Biochemist: The target is an M15 family metallopeptidase from Nocardioidaceae, or possibly one domain of it.

Target sequence: MIVNKTHPLTPVDFRPELRIVRGYQVATKAAGPLRSLLRAGERAGHQLKIASAFRSYDYQQGIHAQLVAEQGQRAADKVSARPGHSEHQTGLAIDLQTWDDPECAISSCFGKTPAGVWLSNHAWEYGFIVRYAEANQDITGYSPEPWHFRYVGRPLSWELHRAGAGSLEEFFGVGGGDYPEQ

Starting binder sequence: MTEPEKLVAEANRLIKQRASLTYAMRPKAILLEIIFLWKGGDISEEEFIKLMRDFITIARAPVKRDRELHQ

Modelled complex:
């Protein structure tokens, strides 16, 4: 399942089957793998915390609208997907942070923390990828987000890791980029 | 004020202390998500209070300058 700025969810108000993991809703298929990833990170000495997970169409609409009202459309689009275009609506996107380096929560320095480095090196073992990286900005339409992990399942995450693949869009031959001009 | 109201007020106060608009917007989005989960009935008040306390604990750390301008 690929969701990006040019590839909205269908139906636009799509909702997966959901489970609760540490107070957050996640897609049922990602819940077990997420628990395993978090446990493995904790056994490796990292204090991982979920920062964000499933957001419904309506929640994303409310969040995005509030940011637009406060800061305008252009600023809001830089940090918040438009409703129907957020990977978080699939229930397969998980934002992670660490109690050890809270100053790097939801910020690019997360990728340089011990927890962020551990996640980048091990998340693929549990079916997760770092979705938005420096090298894939043009095709994904997003700046790097080292806190954003997308569940794709172990067969695909291992293949992407083995092949050194840059993005889901490239692997599946799907278009990307920025929102269509209105 | 109720405990939820106190926590929301403190979270908003901490967000306003951020060095740049971009740093404030991502935490604001996270805060709104937690609020919508509670208001929408997806989590209990007890779960809401726990998530809010976690948010506040993290938000009290100094904010590193991180430029989403790399976007």
């Amino acid at each position: 399942m690929i969701v990006n700025k040019t590839h909205p969810l269908t139906p636009v108000d799509f909702r997966p089957e959901l489970r609760i993991v540490r107070g957050y809703q996640v897609a049922t298929k990602a819940a077990g793998p997420l628990r395993s990833l978090l446990r493995a990170g904790e056994r490796a000495g990292h204090q991982l915390k979920i920062a964000s997970a499933f957001r419904s169409y309506d929640y994303q609409q409310g969040i995005h609208a509030q940011l637009v009202a406060e800061q305008g459309q252009r600023a809001a689009d830089k940090v918040s997907a438009r409703p129907g275009h957020s990977e978080h609506q699939t229930g397969l996107a998980i934002d992670l942070q660490t109690w050890d380096d809270p100053e790097c929560a939801i910020s690019s320095c997360f990728g340089k923390t011990p927890a962020g480095v551990w996640l980048s090196n091990h998340a693929w073992e549990y079916g997760f990828i770092v979705r938005y990286a420096e090298a894939n900005q043009d095709i994904t339409g997003y700046s790097p987000e080292p806190w954003h992990f997308r569940y794709v399942g172990r067969p695909l995450s291992w293949e992407l890791h083995r092949a050194g693949a840059g993005s889901l869009e490239e692997f599946f031959g799907v278009g990307g980029g920025d929102y269509p001009e209105q | 004020m109720t405990e939820p109201e106190k926590l929301v007020a403190e979270a908003n106060r901490l967000i306003k202390q951020r060095a740049s608009l971009t740093y404030a917007m991502r935490p604001k989005a996270i805060l709104l998500e937690i609020i919508f989960l509670w208001k929408g009935g997806d989590i209990s008040e007890e779960e809401f209070i726990k998530l809010m306390r976690d948010f506040i604990t993290i938000a009290r750390a100094p904010v590193k300058r991180d430029r989403e301008l790399h976007q």

Structural biologist: Every structure and binding outcome here is a computed prediction, not a measurement.

Biochemist: Is predicted binding preserved when the binder changes glutamate 33 to isoleucine?

Structural biologist: No, it's greatly reduced. Glu33, in the binder's second helix, forms a salt bridge with target Arg55 and hydrogen bonds to Ser52 and the Ala53 backbone. Isoleucine can do none of that, which may be why the variant has no reliable placement on the target.

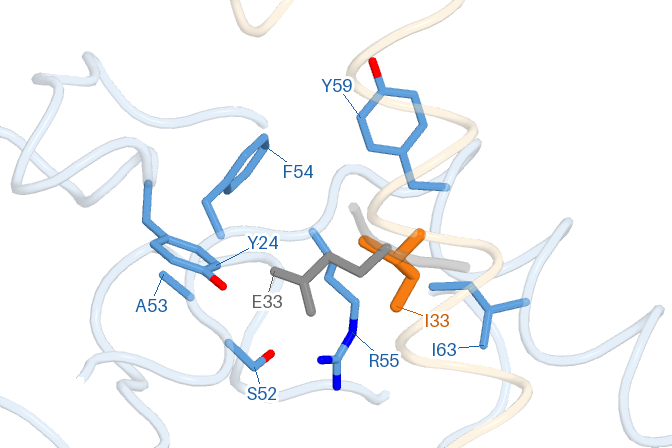
Glutamate 33 to isoleucine, overlaid on the earlier pose near target Ser52, Ala53 and Arg55, with the old side chain gray, the new one orange and target residues blue. In every panel, a dashed line is a polar contact in that particular model; the text follows the consensus of the predictions, so the two can differ.

Biochemist: How would binding shift with leucine 51 to arginine?

Structural biologist: It is predicted to strengthen. Leu51, in the third helix, rests against target Tyr24. Arginine keeps that contact and adds a hydrogen bond to the Gly23 backbone, which plausibly outweighs losing the contacts of binder Glu33 with Ala53 and binder Ile58 with Gln97. This becomes the parent sequence.

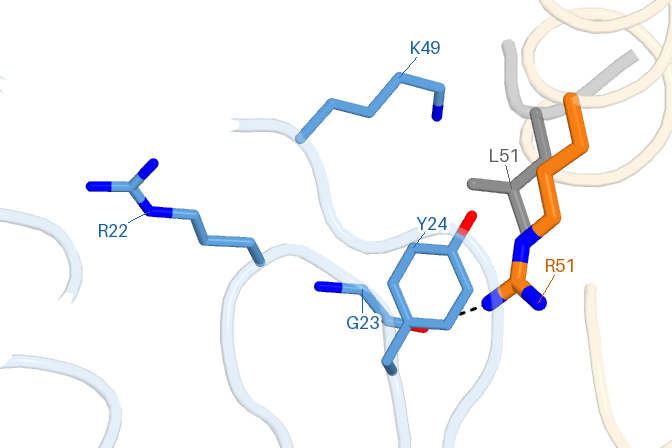
Leucine 51 to arginine, beside target Gly23 and Tyr24.

Biochemist: Does combining arginine 26 to serine, glutamate 33 to tyrosine, arginine 67 to glutamine and glutamate 68 to aspartate reduce predicted binding?

Structural biologist: Yes, severely. In the second helix, Ser26 keeps target Val79 but loses Ile106, Trp147 and the salt bridge to Glu145, while Tyr33 gives up the salt bridge to Arg55. Positions 67 and 68, in the third helix, have little contact either way. The binder shifts, and its Met25 leaves target Leu67, Gln71 and Val79. This variant alone can't apportion the blame.

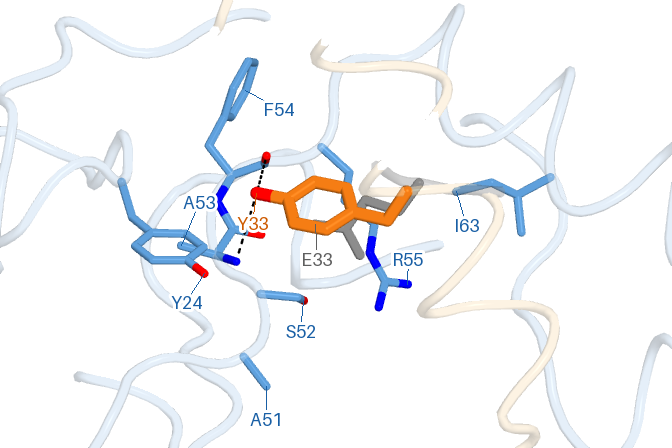
Glutamate 33 to tyrosine, near target Tyr24, Ser52 and Arg55.

Biochemist: Is binding preserved with only arginine 67 to valine?

Structural biologist: Yes, essentially, in the prediction. Arg67 merely grazes target Glu103, and valine makes no lasting contact, so there seems little to lose. The parent sequence stays.

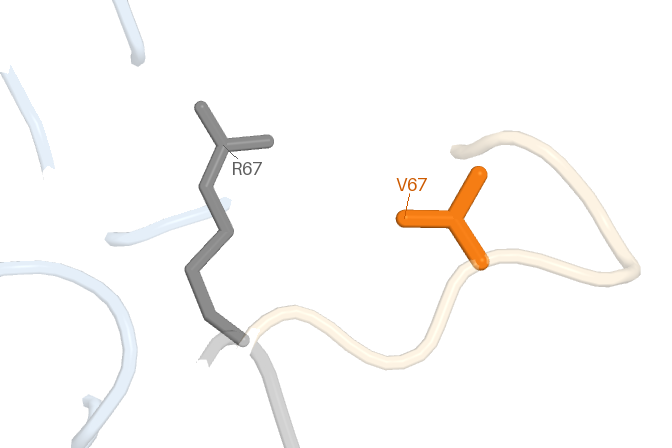
Arginine 67 to valine, with the old binder overlaid on the new pose and no target residue near enough to draw.

Biochemist: How would binding shift with glutamate 33 to tyrosine by itself?

Structural biologist: It is expected to weaken sharply. Tyrosine lies against target Tyr24, Ser52 and Arg55 and hydrogen-bonds to the backbones of Ala53 and Phe54. Those contacts apparently can't replace the Arg55 salt bridge and Ser52 hydrogen bond. This change alone could account for the combined variant's decline.

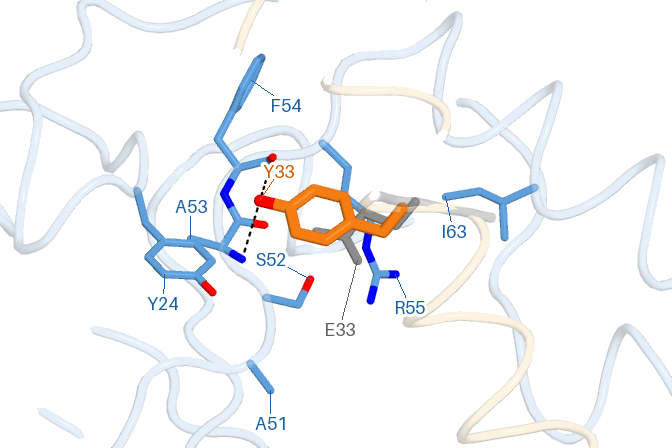
Glutamate 33 to tyrosine, among target Tyr24, Ser52, Ala53, Phe54 and Arg55.

Biochemist: Does alanine 61 to proline reduce binding?

Structural biologist: Yes, the prediction is weaker. Ala61, in the third helix, sits against target Pro102 and Glu103, and proline holds neither. Proline restricts the backbone and lacks an amide hydrogen, so it may distort this stretch of helix.

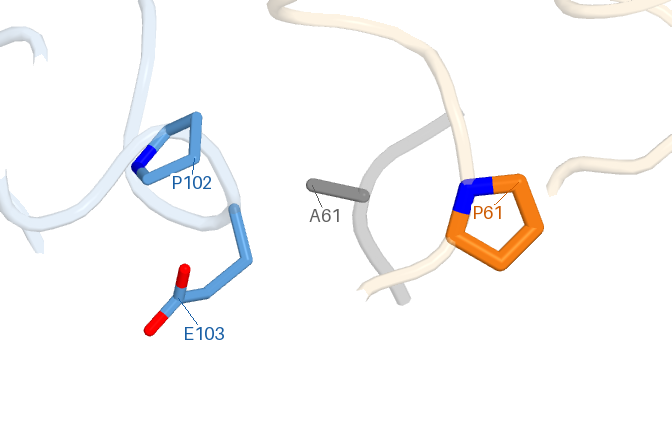
Alanine 61 to proline, beside target Pro102 and Glu103.

Biochemist: Is binding preserved in the glutamate 33 to glutamine variant?

Structural biologist: No, it's predicted to fall a long way. Glutamine hydrogen-bonds to target Ser52, Arg55 and the Phe54 backbone, but it can't form a salt bridge, and the binder shifts. Since it is nearly glutamate's shape, I infer that the negative charge is what matters.

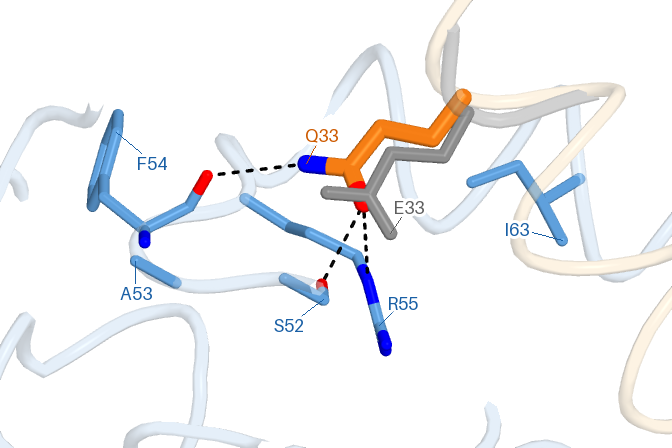
Glutamate 33 to glutamine, near target Ser52, Phe54 and Arg55.

Biochemist: How would binding shift with alanine 61 to tyrosine?

Structural biologist: It would probably not shift, going by the prediction. Tyrosine touches target Pro102 and Glu103 as alanine does, though binder Ile58 loses Lys49. There is room for a ring, so proline's problem is more likely backbone geometry than size. We keep alanine.

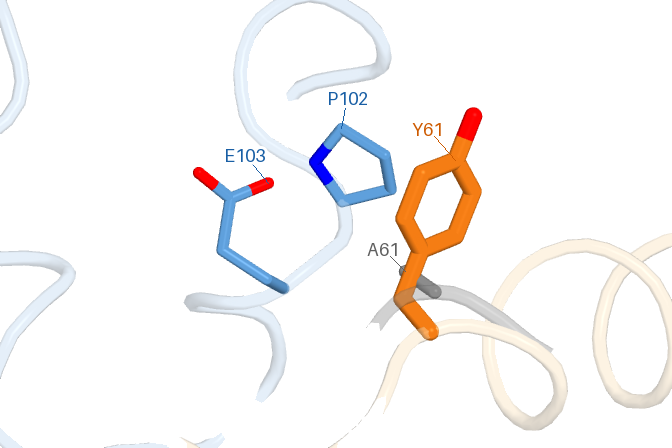
Alanine 61 to tyrosine, beside target Pro102 and Glu103.

Biochemist: Does tyrosine 23 to leucine reduce binding?

Structural biologist: No, it increases predicted binding. Neither residue at this second-helix position makes steady contact with the target. Binder Pro62 now meets target Glu103, but the contacts don't really explain the gain. Leu23 joins the parent sequence.

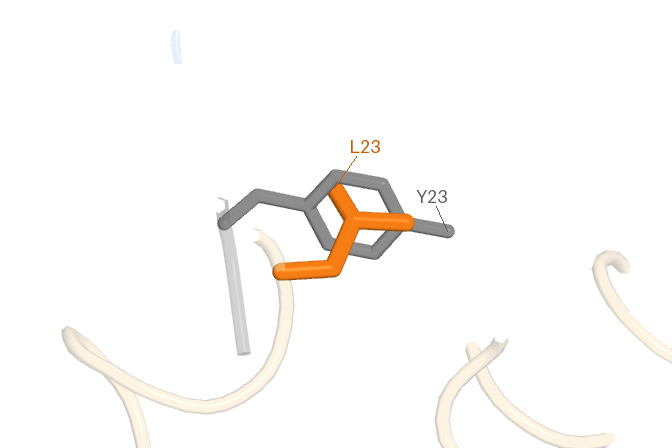
Tyrosine 23 to leucine, with no target residue near enough to draw.

Biochemist: Is binding preserved with leucine 32 to valine, glutamate 33 to alanine, phenylalanine 36 to arginine and isoleucine 58 to lysine together?

Structural biologist: No, the prediction is far weaker, with no dependable pose. In the parent sequence, Leu32 touches target Ile63 and Gln66, Phe36 covers Tyr59, Gly62 and Ile63, and Ile58 meets Lys49, Trp99 and Pro102. The variant shortens one nonpolar side chain and replaces the other two with positive charges. Losing Glu33 might be enough by itself, though, so I can't judge the others separately.

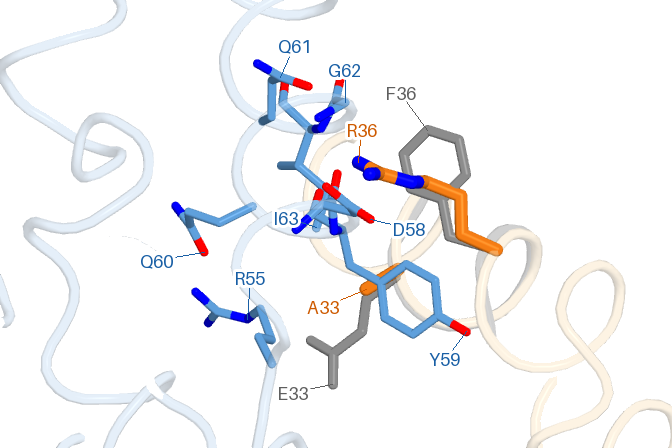
Phenylalanine 36 to arginine and glutamate 33 to alanine, overlaid on the earlier pose near target Arg55, Tyr59, Gly62 and Ile63.

Biochemist: How would binding shift with proline 27 to histidine?

Structural biologist: It is predicted to strengthen. Pro27, in the second helix, has no steady target contact, whereas histidine hydrogen-bonds to the Ala105 backbone. Binder Leu23 also reaches Ser107, although Arg26 loses its salt bridge to Glu145 and Pro62 loses Glu103. The benefit could come from removing a helical proline rather than from the new bond. His27 carries forward.

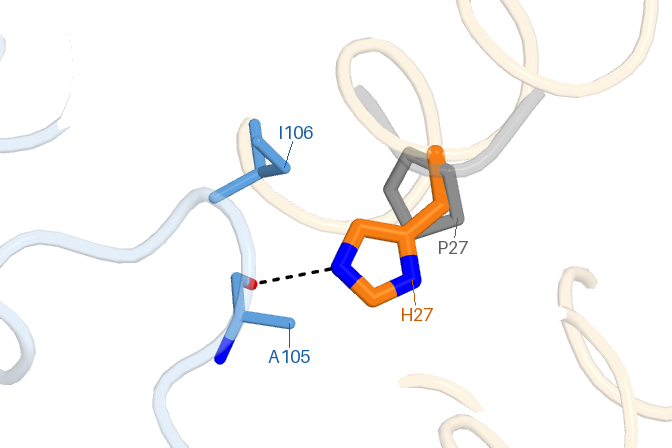
Proline 27 to histidine, beside target Ala105 and Ile106.

Biochemist: Does leucine 37 to tyrosine reduce binding?

Structural biologist: No, predicted binding holds. Leu37, in the second helix, leans on target Tyr59. Tyrosine keeps that and adds hydrogen bonds to Gln25 and the Phe54 backbone. These bring no clear gain, perhaps because they replace bonds to water, and the parent sequence stays.

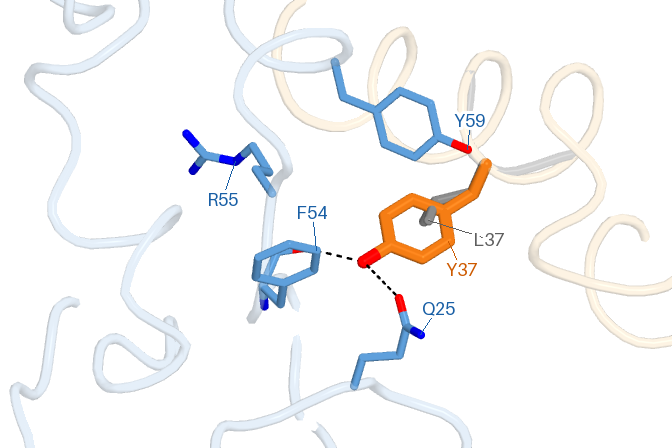
Leucine 37 to tyrosine, near target Gln25, Phe54 and Tyr59.

Biochemist: Is binding preserved in the arginine 26 to tyrosine variant?

Structural biologist: Yes, it's modelled as essentially preserved. Both side chains lie against target Val79, Ile106 and Trp147, and binder His27 now touches Ile106 too. That suggests this largely nonpolar patch needs bulk more than charge. Arginine stays for now.

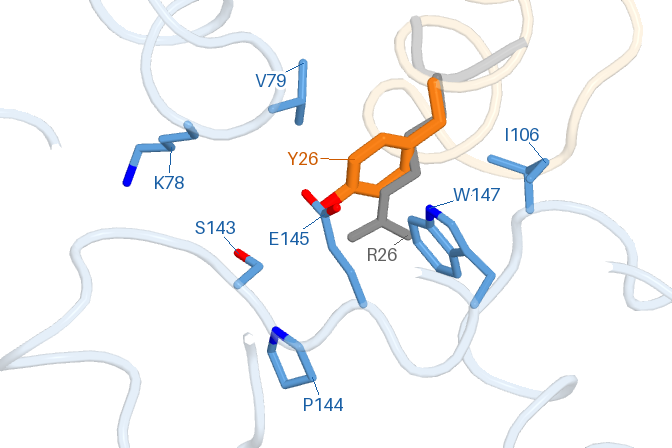
Arginine 26 to tyrosine, against target Val79, Ile106 and Trp147.

Biochemist: How would binding shift with isoleucine 58 to phenylalanine?

Structural biologist: The prediction hardly moves. From the third helix, phenylalanine keeps isoleucine's contacts with target Lys49, Trp99 and Pro102 and extends to Gln97, Thr98 and Ala105. The site accommodates the ring, but wider coverage alone gives no clear advantage, so the parent sequence is unchanged.

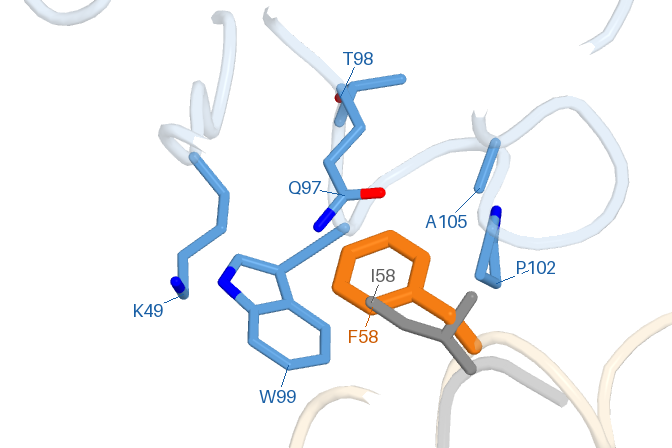
Isoleucine 58 to phenylalanine, among target Lys49, Gln97, Thr98, Trp99, Pro102 and Ala105.

Biochemist: Does glutamate 47 to lysine reduce binding?

Structural biologist: No, it's expected to hold. Glu47, in the third helix, only brushes target Gly23, and lysine finds no stable partner. Charge seems unimportant this far out, and we keep glutamate.

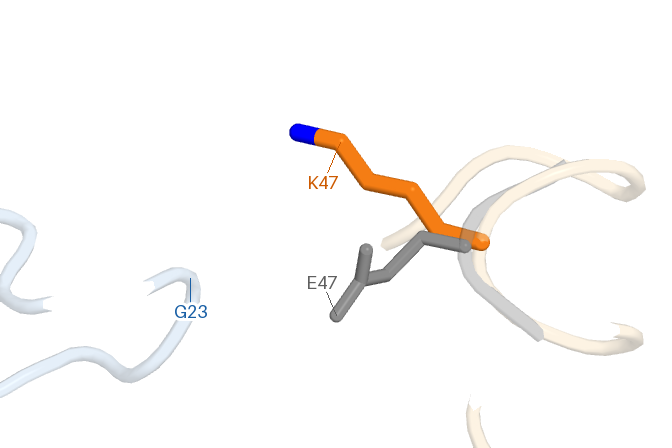
Glutamate 47 to lysine, near target Gly23.

Biochemist: Is binding preserved with histidine 27 to alanine?

Structural biologist: Yes, the predictions are about level. Alanine loses the hydrogen bond to target Ala105 and makes no steady contact. That suggests histidine's earlier gain owes more to replacing proline than to the bond. His27 remains.

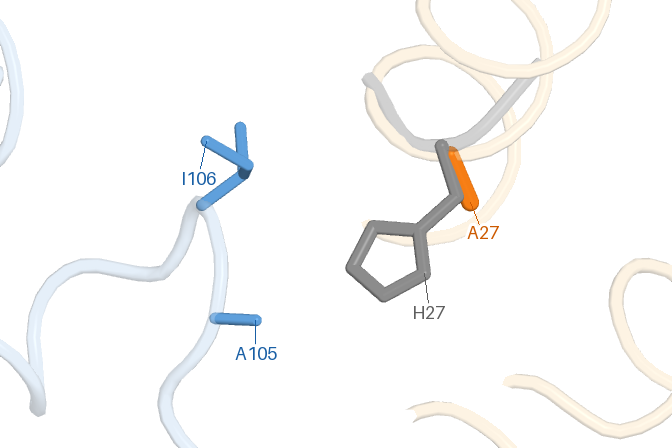
Histidine 27 to alanine, beside target Ala105 and Ile106.

Biochemist: How would binding shift with leucine 23 to lysine, arginine 26 to tyrosine, phenylalanine 36 to tyrosine and leucine 69 to tyrosine?

Structural biologist: It is predicted to stay about the same. Lys23 keeps target Ser107 and hydrogen-bonds to the Glu103 backbone. Tyr26 keeps the nonpolar patch and touches Glu145. Tyr36 covers the same residues as phenylalanine but loses its backbone hydrogen bond to Tyr59. Tyr69, in the third helix, newly reaches Cys104, Cys109 and Lys112, while binder Met25 loses Leu67. Gains and losses may cancel, and none of these changes is adopted here.

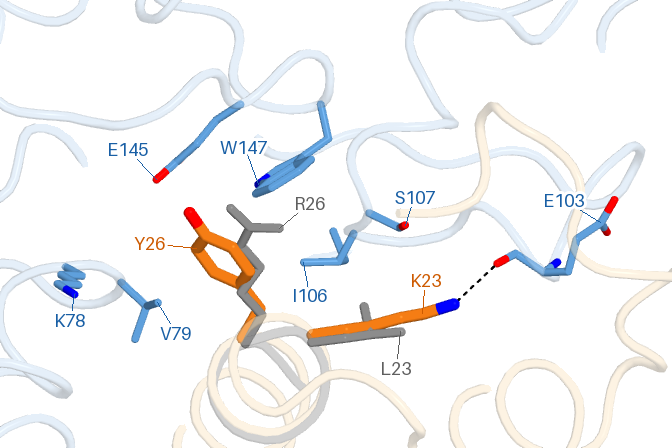
Arginine 26 to tyrosine and leucine 23 to lysine, near target Val79, Glu103, Ile106, Ser107 and Trp147.

Biochemist: Does combining arginine 26 to tyrosine, leucine 37 to tyrosine, isoleucine 58 to phenylalanine and proline 62 to alanine reduce binding?

Structural biologist: No, it increases predicted binding. The aromatic residues make much the same contacts as they do singly. In the third helix, Ala62 settles against target Glu103, which proline only skims, and binder Arg65 gains Glu103 and Cys109, while Leu23 loses Ser107. Each aromatic change is neutral alone, so small benefits may add up, or removing proline may help the helix. No variant isolates Ala62, so the credit is shared, and all four carry forward.

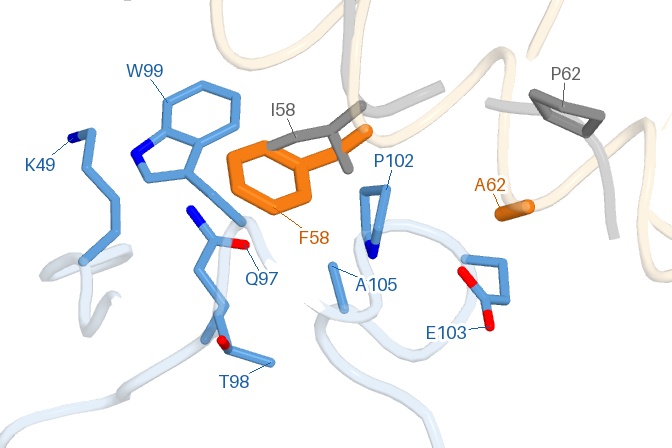
Isoleucine 58 to phenylalanine and proline 62 to alanine, near target Lys49, Trp99, Pro102 and Glu103.

Biochemist: Which design is best overall?

Structural biologist: That one, which carries Leu23, Tyr26, His27, Tyr37, Arg51, Phe58 and Ala62. It is predicted to bind far better than the starting design, with a confidently modelled interface.

Final binder sequence: MTEPEKLVAEANRLIKQRASLTLAMYHKAILLEIIFYWKGGDISEEEFIKRMRDFITFARAAVKRDRELHQ

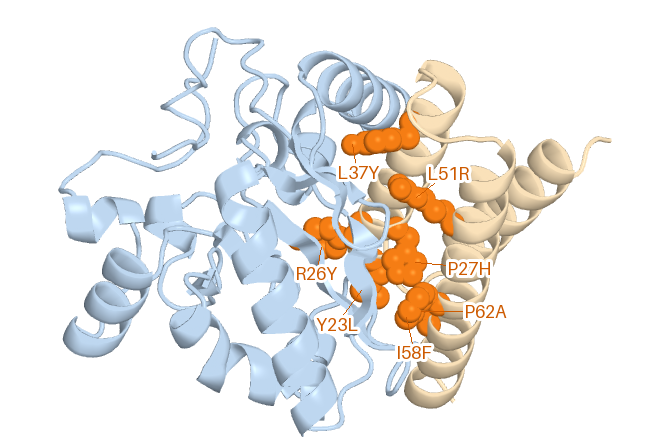
The whole final complex, with the target pale blue, the binder pale orange and the side chains that differ from the start as orange spheres.

Biochemist: So what does this target want from a binder?

Structural biologist: The predictions most clearly favor glutamate at binder position 33, facing target Arg55 and Ser52. Nearby, the second helix supplies largely nonpolar contacts: Met25 against Leu67 and Val79, a bulky residue at 26 against Ile106 and Trp147, Leu32 against Ile63, and rings at 36 and 37 against Tyr59.

In the third helix, they favor arginine over leucine at 51, reaching target Gly23 and Tyr24, and a large hydrophobic residue at 58 beside Trp99 and Pro102. Binder Lys28 and Asp54 form salt bridges with target Glu70 and Lys49, though no variant tests them. Leucine does better than tyrosine at 23 for unclear reasons, while 47 and 67 tolerate change.

The predictions argue against removing the charge at 33, and against proline at 27, 61 and possibly 62. They also caution against treating extra contacts as progress, since several added contacts leave predicted binding where it is.